The target is a contractile injection system protein of the VgrG/Pvc8 family from Xenorhabdus, possibly a single domain of it: MFTLITENLPEQTFAVVDFSLNEPLSSPFRLEATLTCKTPEIDFADVLDKNVAFAVHRNGQVERQITGMVTHFSLQSTGRHRSHYHITIQPPLWRASPDSG

The starting binder is a nanobody: QVQLQESGGGLVQAGGSLRLSCVASGRLSSSNYMVWFRQAPGKERKFVAAIFVTTTFYAESVKGRFTISRDNAKNTVHLQMNSLKPEDTAVYYCHSKNVVTGDEYWGKGTQVTVSS

Predicted complex (target, then binder):
């Protein structure tokens, strides 16, 4: 079971359709995922540049967690009553200070 | 069945500190995230801080002043509130959601009042 939690949207539940995790030994990780959501249009400002936790669950326990920031968020397609999104997650250490607002 | 109980609210002067606690009676797992919300009179309930496993989230208005932490052995979540301002005055609610099952639980809230 894979889950993704975004900052400021605890009521929004994205379902993880698939993901790709790139973890080079000497480089920052990059996580790409396809998400689906039942809720009407998501405000991109509530997702982009926010903290996120990606988790692997096994038997009701978190087996692995990846913490990062959303660096890209886009609508891929709109289905009959579900929308599909693409999200890119990278380490928060590249995030600029507050005056970089 | 899980029940959440907040404590540690009260009256404090601006610039002061309070530490809120939320104790869960019942079984929570690492798939549960824990959230603090607050609601000022006549206002909508607003997100304050959350913790999922070791990942913390904060509303912009409290970053640098509030710290959330979790003690899984005691089924307890804390909110350390420093440099309190009158605008922090609200009822603070503890909330838990299991991100796998979708089960949600709410506490009854604890009043925090910050006097100028």
């Amino acid at each position: 079971m894979f889950t993704l939690i975004t900052e400021n949207l605890p009521e929004q539940t994205f379902a993880v359709v698939d993901f790709s995790l790139n973890e080079p030994l000497s480089s920052p990780f990059r996580l790409e995922a396809t998400l689906t959501c039942k809720t009407p249009e998501i405000d991109f400002a509530d997702v982009l540049d926010k903290n996120v936790a990606f988790a692997v669950h096994r038997n009701g326990q978190v087996e692995r967690q990846i913490t990062g920031m959303v660096t890209h968020f886009s609508l891929q397609s709109t289905g009959r009553h579900r929308s599909h999104y693409h999200i890119t997650i990278q380490p928060p250490l590249w995030r600029a200070s507050p005056d970089s607002g | 069945q899980v029940q959440l109980q907040e404590s540690g609210g009260g009256l404090v002067q601006a610039g002061g500190s309070l530490r809120l606690s939320c104790v869960a009676s019942g079984r929570l797992s690492s798939s549960n995230y824990m959230v603090w919300f607050r609601q000022a009179p006549g206002k909508e309930r607003k997100f304050v801080a959350a913790i999922f496993v070791t990942t913390t989230f904060y509303a912009e208005s409290v970053k640098g002043r509030f710290t959330i932490s979790r003690d899984n052995a005691k089924n307890t979540v804390h909110l350390q509130m420093n440099s309190l301002k009158p605008e922090d005055t609200a009822v603070y609610y503890c909330h838990s959601k299991n991100v796998v099952t979708g089960d949600e639980y709410w506490g009854k809230g604890t009043q925090v009042t910050v006097s100028s």

The site consists of target strands carrying Met1, Thr3, Ile5 and several residues between Asn51 and Thr67, together with loop residues from Glu7 to Thr13 and at Gly60. Numbering is sequential along each chain and follows no antibody scheme. All structures and binding effects here are computed; none is measured.

Each variant is built on the working design, the best so far, and compared with it. We begin with a nanobody that has no reliably predicted position on the target.

With V99F, in CDR3, the binder is predicted to hold the target less tightly. Phenylalanine replaces a small branched side chain with a large ring, but neither version docks convincingly, so contacts cannot explain the decline.

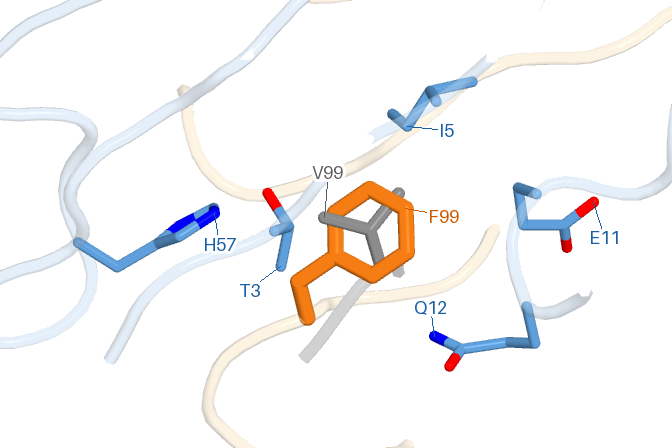
V99F near target Thr3, Ile5 and Glu11, with the old side chain gray, the new one orange and target residues blue. Only one of the repeated predictions is pictured each time, with dashes for its possible hydrogen bonds; only those that persist from model to model count as bonds in the text.

Per the model, S31Y in CDR1 probably impairs recognition. The hydroxyl now sits at the end of a bulky ring, and the binder's placement remains uncertain.

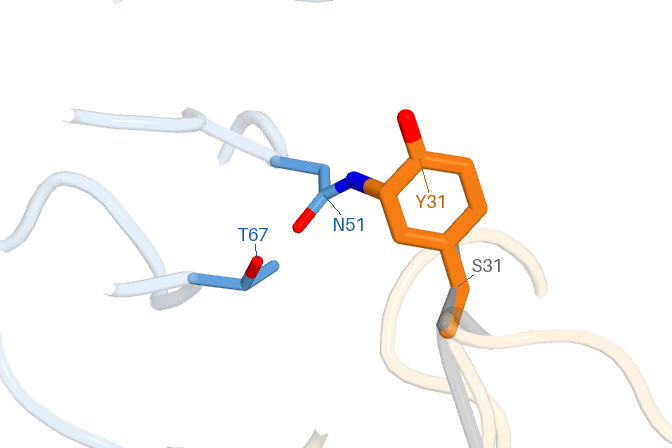
S31Y near target Asn51 and Thr67, with the old binder laid onto the new pose.

Predicted binding goes down with F52N. This CDR2 substitution trades a hydrophobic ring for a small amide, again without a dependable complex to interpret.

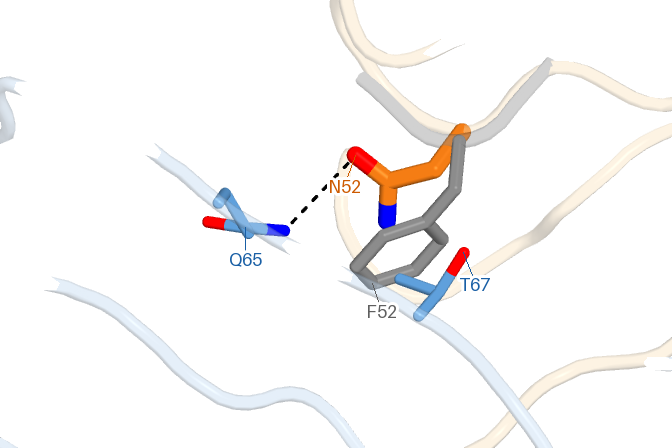
F52N near target Gln65 and Thr67, with the old binder laid onto the new pose.

Between T54G and the working design, the computed advantage lies with the working design. Glycine removes a CDR2 side chain and generally loosens a backbone, but no clear binding mode emerges. The starting sequence stays.

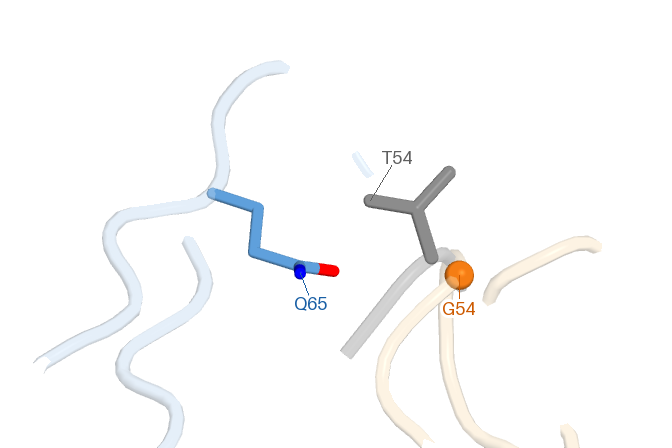
T54G beside target Gln65.

V99L makes for a better predicted binder. The nanobody now settles into a defined position, with Leu99 of CDR3 resting against target Thr3, Ile5 and Glu11. Leucine plausibly reaches a surface that valine is too short for, without the rigid bulk of phenylalanine. This variant becomes the working design.

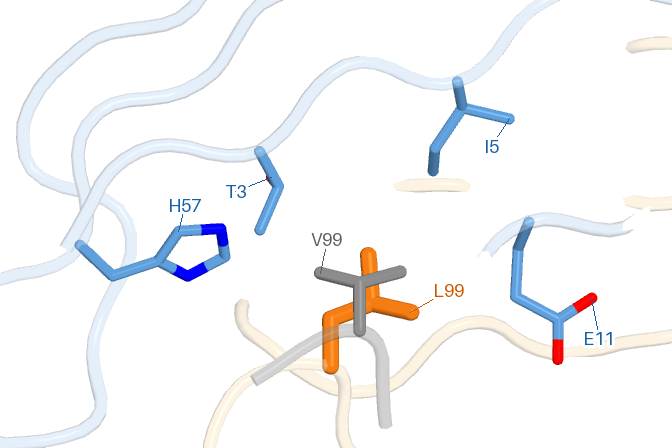
V99L among target Thr3, Ile5, Glu11 and His57.

With R27L, F57Y and V100I, one in each CDR, the binder is expected to bind far less tightly. Beforehand, Arg27 has no lasting target contact, Phe57 lies against target Ile5, Glu7 and Asn51, and Val100 meets target Met1 and His57. Afterwards the docking is unreliable. An extra hydroxyl may fit poorly at 57, but the three effects cannot be separated.

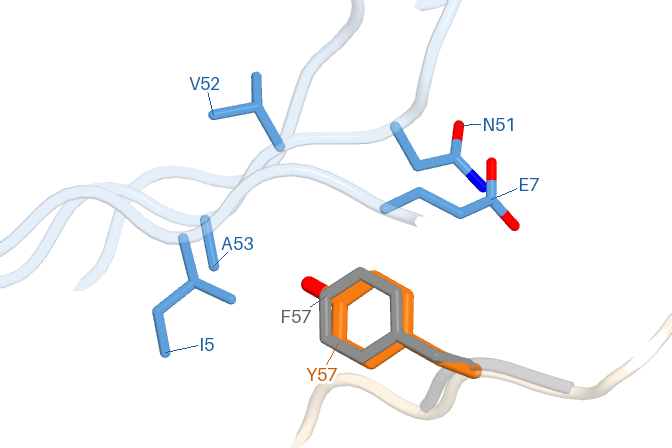
F57Y near target Ile5, Glu7 and Asn51, with the variant laid onto the earlier pose.

Per the model, S31I, T55Q and K97H together probably impair recognition severely. All three original residues make polar contacts: Ser31 in CDR1 hydrogen-bonds to target His57 and the Gly60 backbone, Thr55 in CDR2 to target Gln65 and Thr67, and Lys97 in CDR3 to target Gln12. Lys97 also forms a salt bridge with target Glu11. Disturbing so many directional interactions may be why the variant has no settled position.

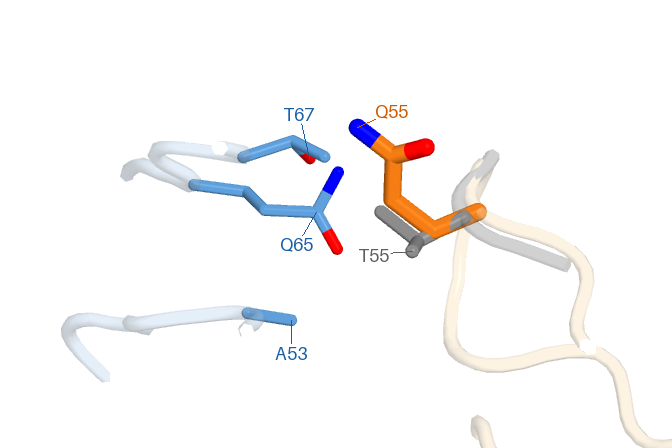
T55Q near target Ala53, Gln65 and Thr67, with the variant laid onto the earlier pose.

With S30N, Y33I and L99H, predicted binding goes up. In CDR1, Asn30 keeps serine's packing and hydrogen bond with target Val62 but loses the bonds to Gln61, while Ile33 touches target Ile5 and Pro10 where tyrosine touched Ile5 and Glu11. His99 gives up leucine's contact with target Thr3, retains Ile5 and Glu11, and adds hydrogen bonds to Thr13 and the Pro10 backbone.

Elsewhere, binder Val35 and Phe47 now reach target Pro10, and binder Phe37 reaches target Glu11, while CDR2 loses contacts with target Ala53, His57 and Gln65. The grip seems to shift toward the Pro10 loop, although no single substitution can take the credit. All three are carried forward.

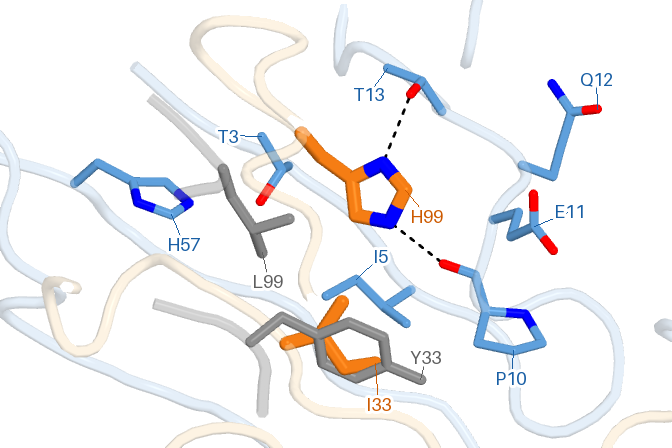
L99H and Y33I with target Ile5, Pro10, Glu11 and Thr13.

Setting S29H against the working design gives a large computed advantage to the working design. Ser29 of CDR1 hydrogen-bonds to the backbone of target Gly60, whereas the histidine variant cannot be placed with confidence. So close an approach to the backbone may leave no room for a ring.

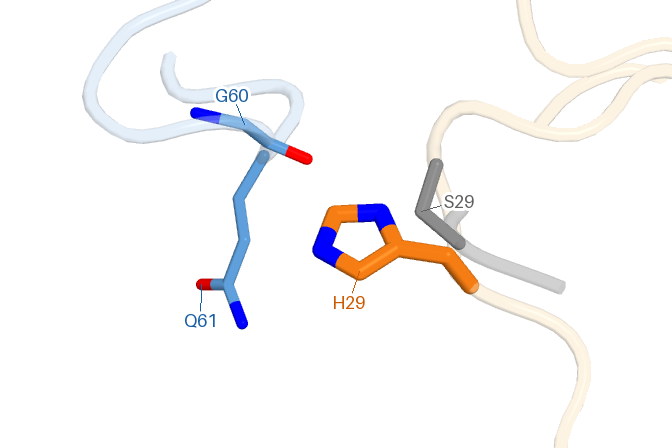
S29H beside target Gly60 and Gln61.

N30I, S31H and F52Y make for a much worse predicted binder. In the working design, Asn30 and Ser31 hydrogen-bond to the target stretch from His57 to Val62, and Phe52 covers target Ile5, Ala53, Ala55, Val62 and Gln65. The variant loses this defined arrangement. Removing an amide, enlarging a serine or bringing a hydroxyl onto a largely nonpolar patch could each contribute.

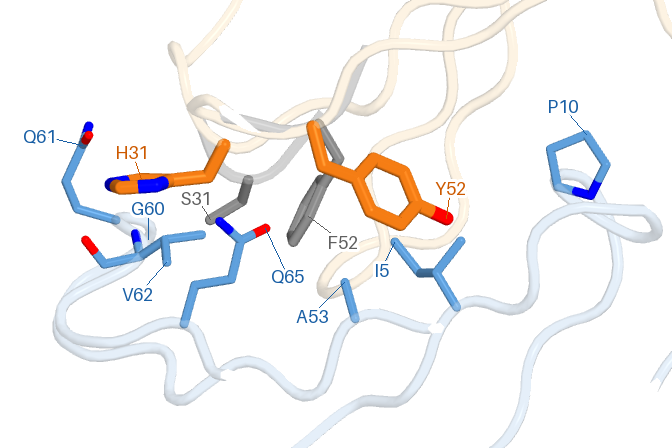
F52Y and S31H near target Ile5, Gly60 and Val62, with the variant laid onto the earlier pose.

With V35I, the modelled binder holds the target more tightly. Valine at this CDR1 position touches only target Pro10; isoleucine, one carbon larger, also reaches Glu11. Binder Ala50, Phe57 and His99 gain contacts with target Pro10, Ile5 and Thr3, respectively. The likely explanation is that a small gap is filled while the branched, nonpolar character is preserved. Ile35 joins the working design.

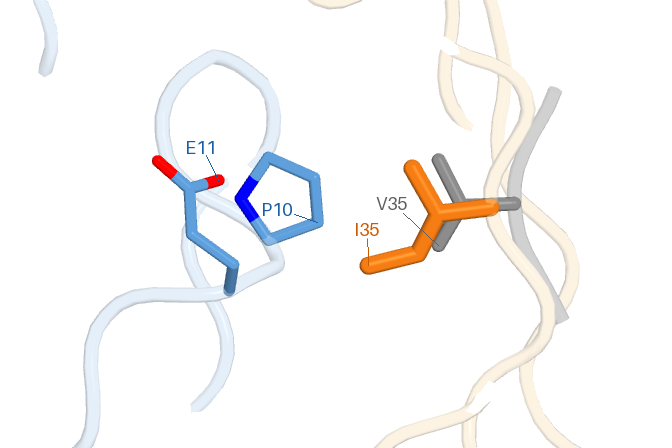
V35I beside target Pro10 and Glu11.

Per the model, I35L, F57Y and Y58F probably weaken recognition greatly. Before the change, Ile35 sits against target Pro10 and Glu11, Phe57 covers target Ile5, Glu7, Asn51 and Val52, and Tyr58 bonds to target Glu7 through its own backbone, which phenylalanine could also do. No trustworthy complex remains afterwards. Both variants containing F57Y fare badly, which casts suspicion on it without isolating it.

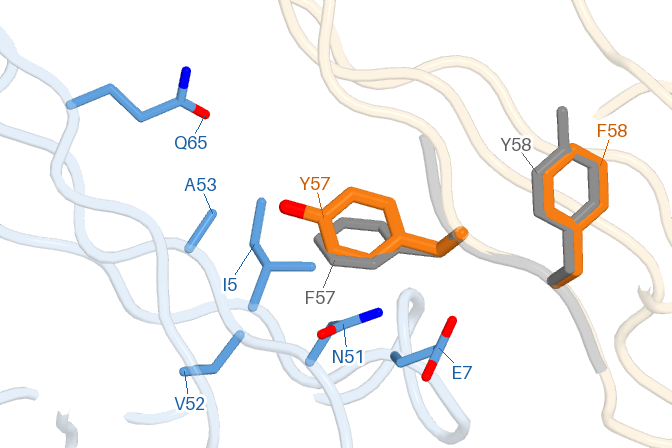
F57Y and Y58F near target Ile5, Glu7 and Asn51, with the variant laid onto the earlier pose.

Predicted binding drops sharply with H99D. Histidine spans target Thr3, Ile5, Glu11, Gln12 and Thr13 and bonds to the Pro10 backbone. Aspartate still docks, hydrogen-bonding to target Thr3, Thr13 and His57, but lets go of Pro10, Glu11 and Gln12. Binder Ile33 also loses target Pro10, and binder Phe52 loses target Gln65. A negative charge near Glu11 may be unwelcome, and the new hydrogen bonds apparently do not repay the lost hold on the loop.

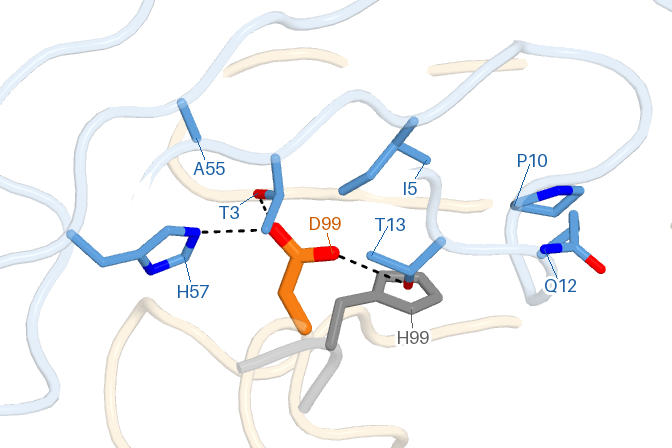
H99D among target Thr3, Pro10, Thr13 and His57.

When N30A, S31L and H99N are compared with the working design, the prediction strongly favors the working design. The variant has no clear placement. Alanine and leucine lack the polar side chains that face target His57, Gly60 and Val62, and asparagine offers the Pro10 loop less surface than histidine, so two parts of the interface may suffer at once.

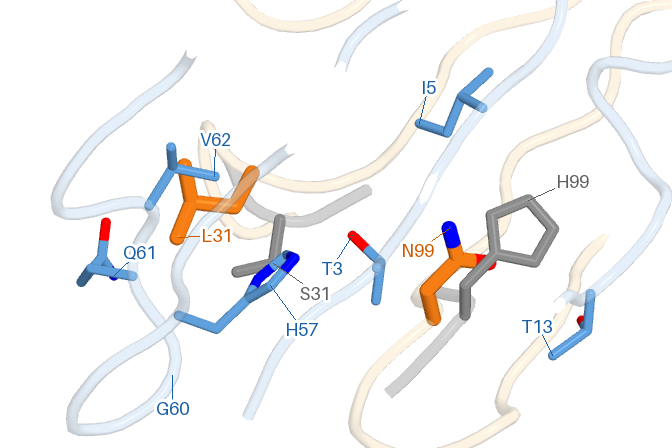
H99N and S31L near target Thr13, His57 and Gly60, with the variant laid onto the earlier pose.

S31I alone makes for a far worse predicted binder. Isoleucine has no hydroxyl to reproduce serine's bonds to target His57 and the Gly60 backbone, and the docking becomes uncertain. Every variant with a larger residue here, whether tyrosine, histidine, leucine or isoleucine, loses ground, suggesting that small size and polarity both matter.

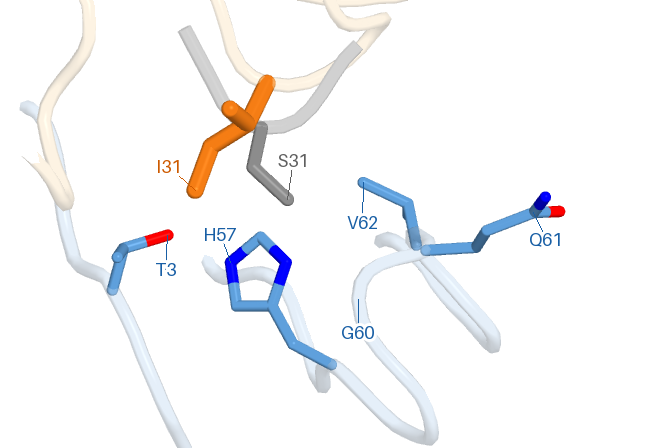
S31I near target His57, Gly60 and Val62.

With V100I, the binder is predicted to bind about as tightly as before. Isoleucine keeps this CDR3 position's contacts with target Met1 and His57 and adds Thr3, but binder His99 loses Thr3, so the exchange may simply cancel. Val100 stays. This tolerance hints that V100I is not the main liability in its earlier combination, although the background differs.

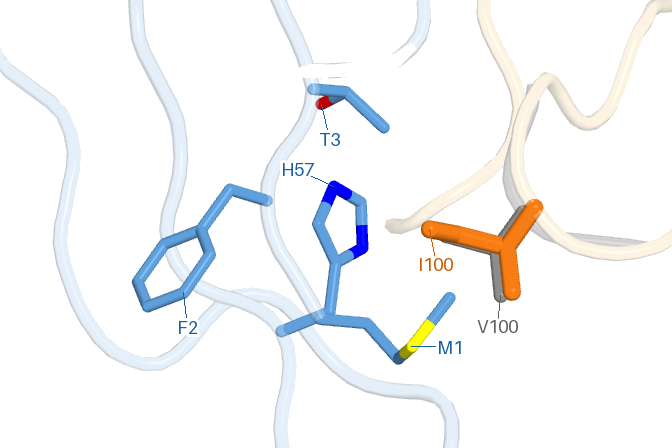
V100I beside target Met1, Thr3 and His57.

Per the model, H99Q probably impairs recognition. Glutamine touches target Thr3, Thr13 and His57, but makes neither of histidine's hydrogen bonds and leaves Ile5, Glu11 and Gln12. A flexible amide seems a poor replacement for a ring that packs and bonds at once. The loss is smaller than with aspartate, consistent with an added penalty for negative charge.

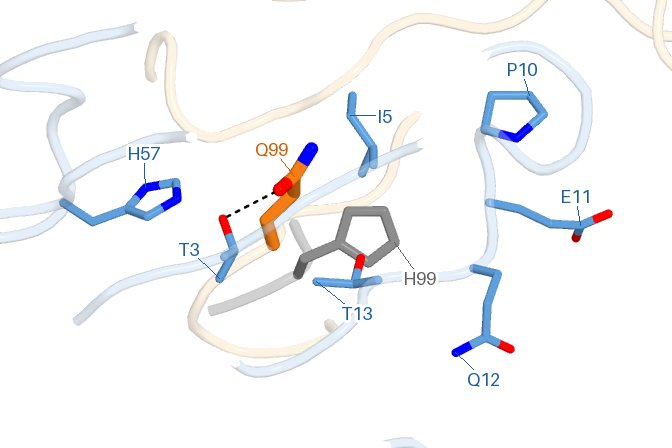
H99Q among target Thr3, Pro10, Thr13 and His57.

The best design overall carries S30N, Y33I, V35I and V99H, and is predicted to bind far better than the start, through a confidently modelled interface: QVQLQESGGGLVQAGGSLRLSCVASGRLSNSNIMIWFRQAPGKERKFVAAIFVTTTFYAESVKGRFTISRDNAKNTVHLQMNSLKPEDTAVYYCHSKNHVTGDEYWGKGTQVTVSS

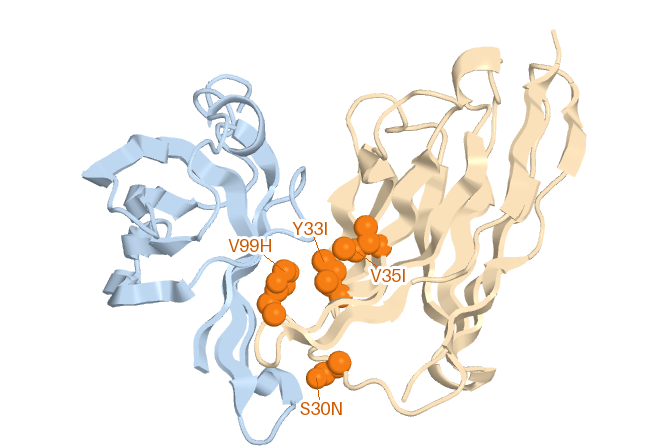
The final complex, with the target pale blue, the binder pale orange and side chains that differ from the start as orange spheres.

The predictions favor a binder that closely fits the target's Pro10 loop and the neighbouring Ile5. On the binder, that means histidine at 99, combining packing with hydrogen bonds, and isoleucine at 35, supported by Ile33 and framework Phe37 and Phe47. Binder Phe52 and Phe57 cover the target strands, while position 100 accepts valine or isoleucine.

At the target edge from His57 to Val62, the predictions favor small polar binder residues: Ser29, Ser31 and asparagine or serine at 30, bonding mainly to backbone. Binder Thr55 adds a hydrogen bond to target Gln65, and binder Lys63 a salt bridge to target Glu7, though neither is tested alone.

The clearest things to avoid, by these predictions, are bulky side chains at binder positions 29 and 31, asparagine at 52, and aspartate, glutamine or phenylalanine at 99. Tyrosine at 52 or 57 also deserves caution, although that evidence comes only from combined substitutions.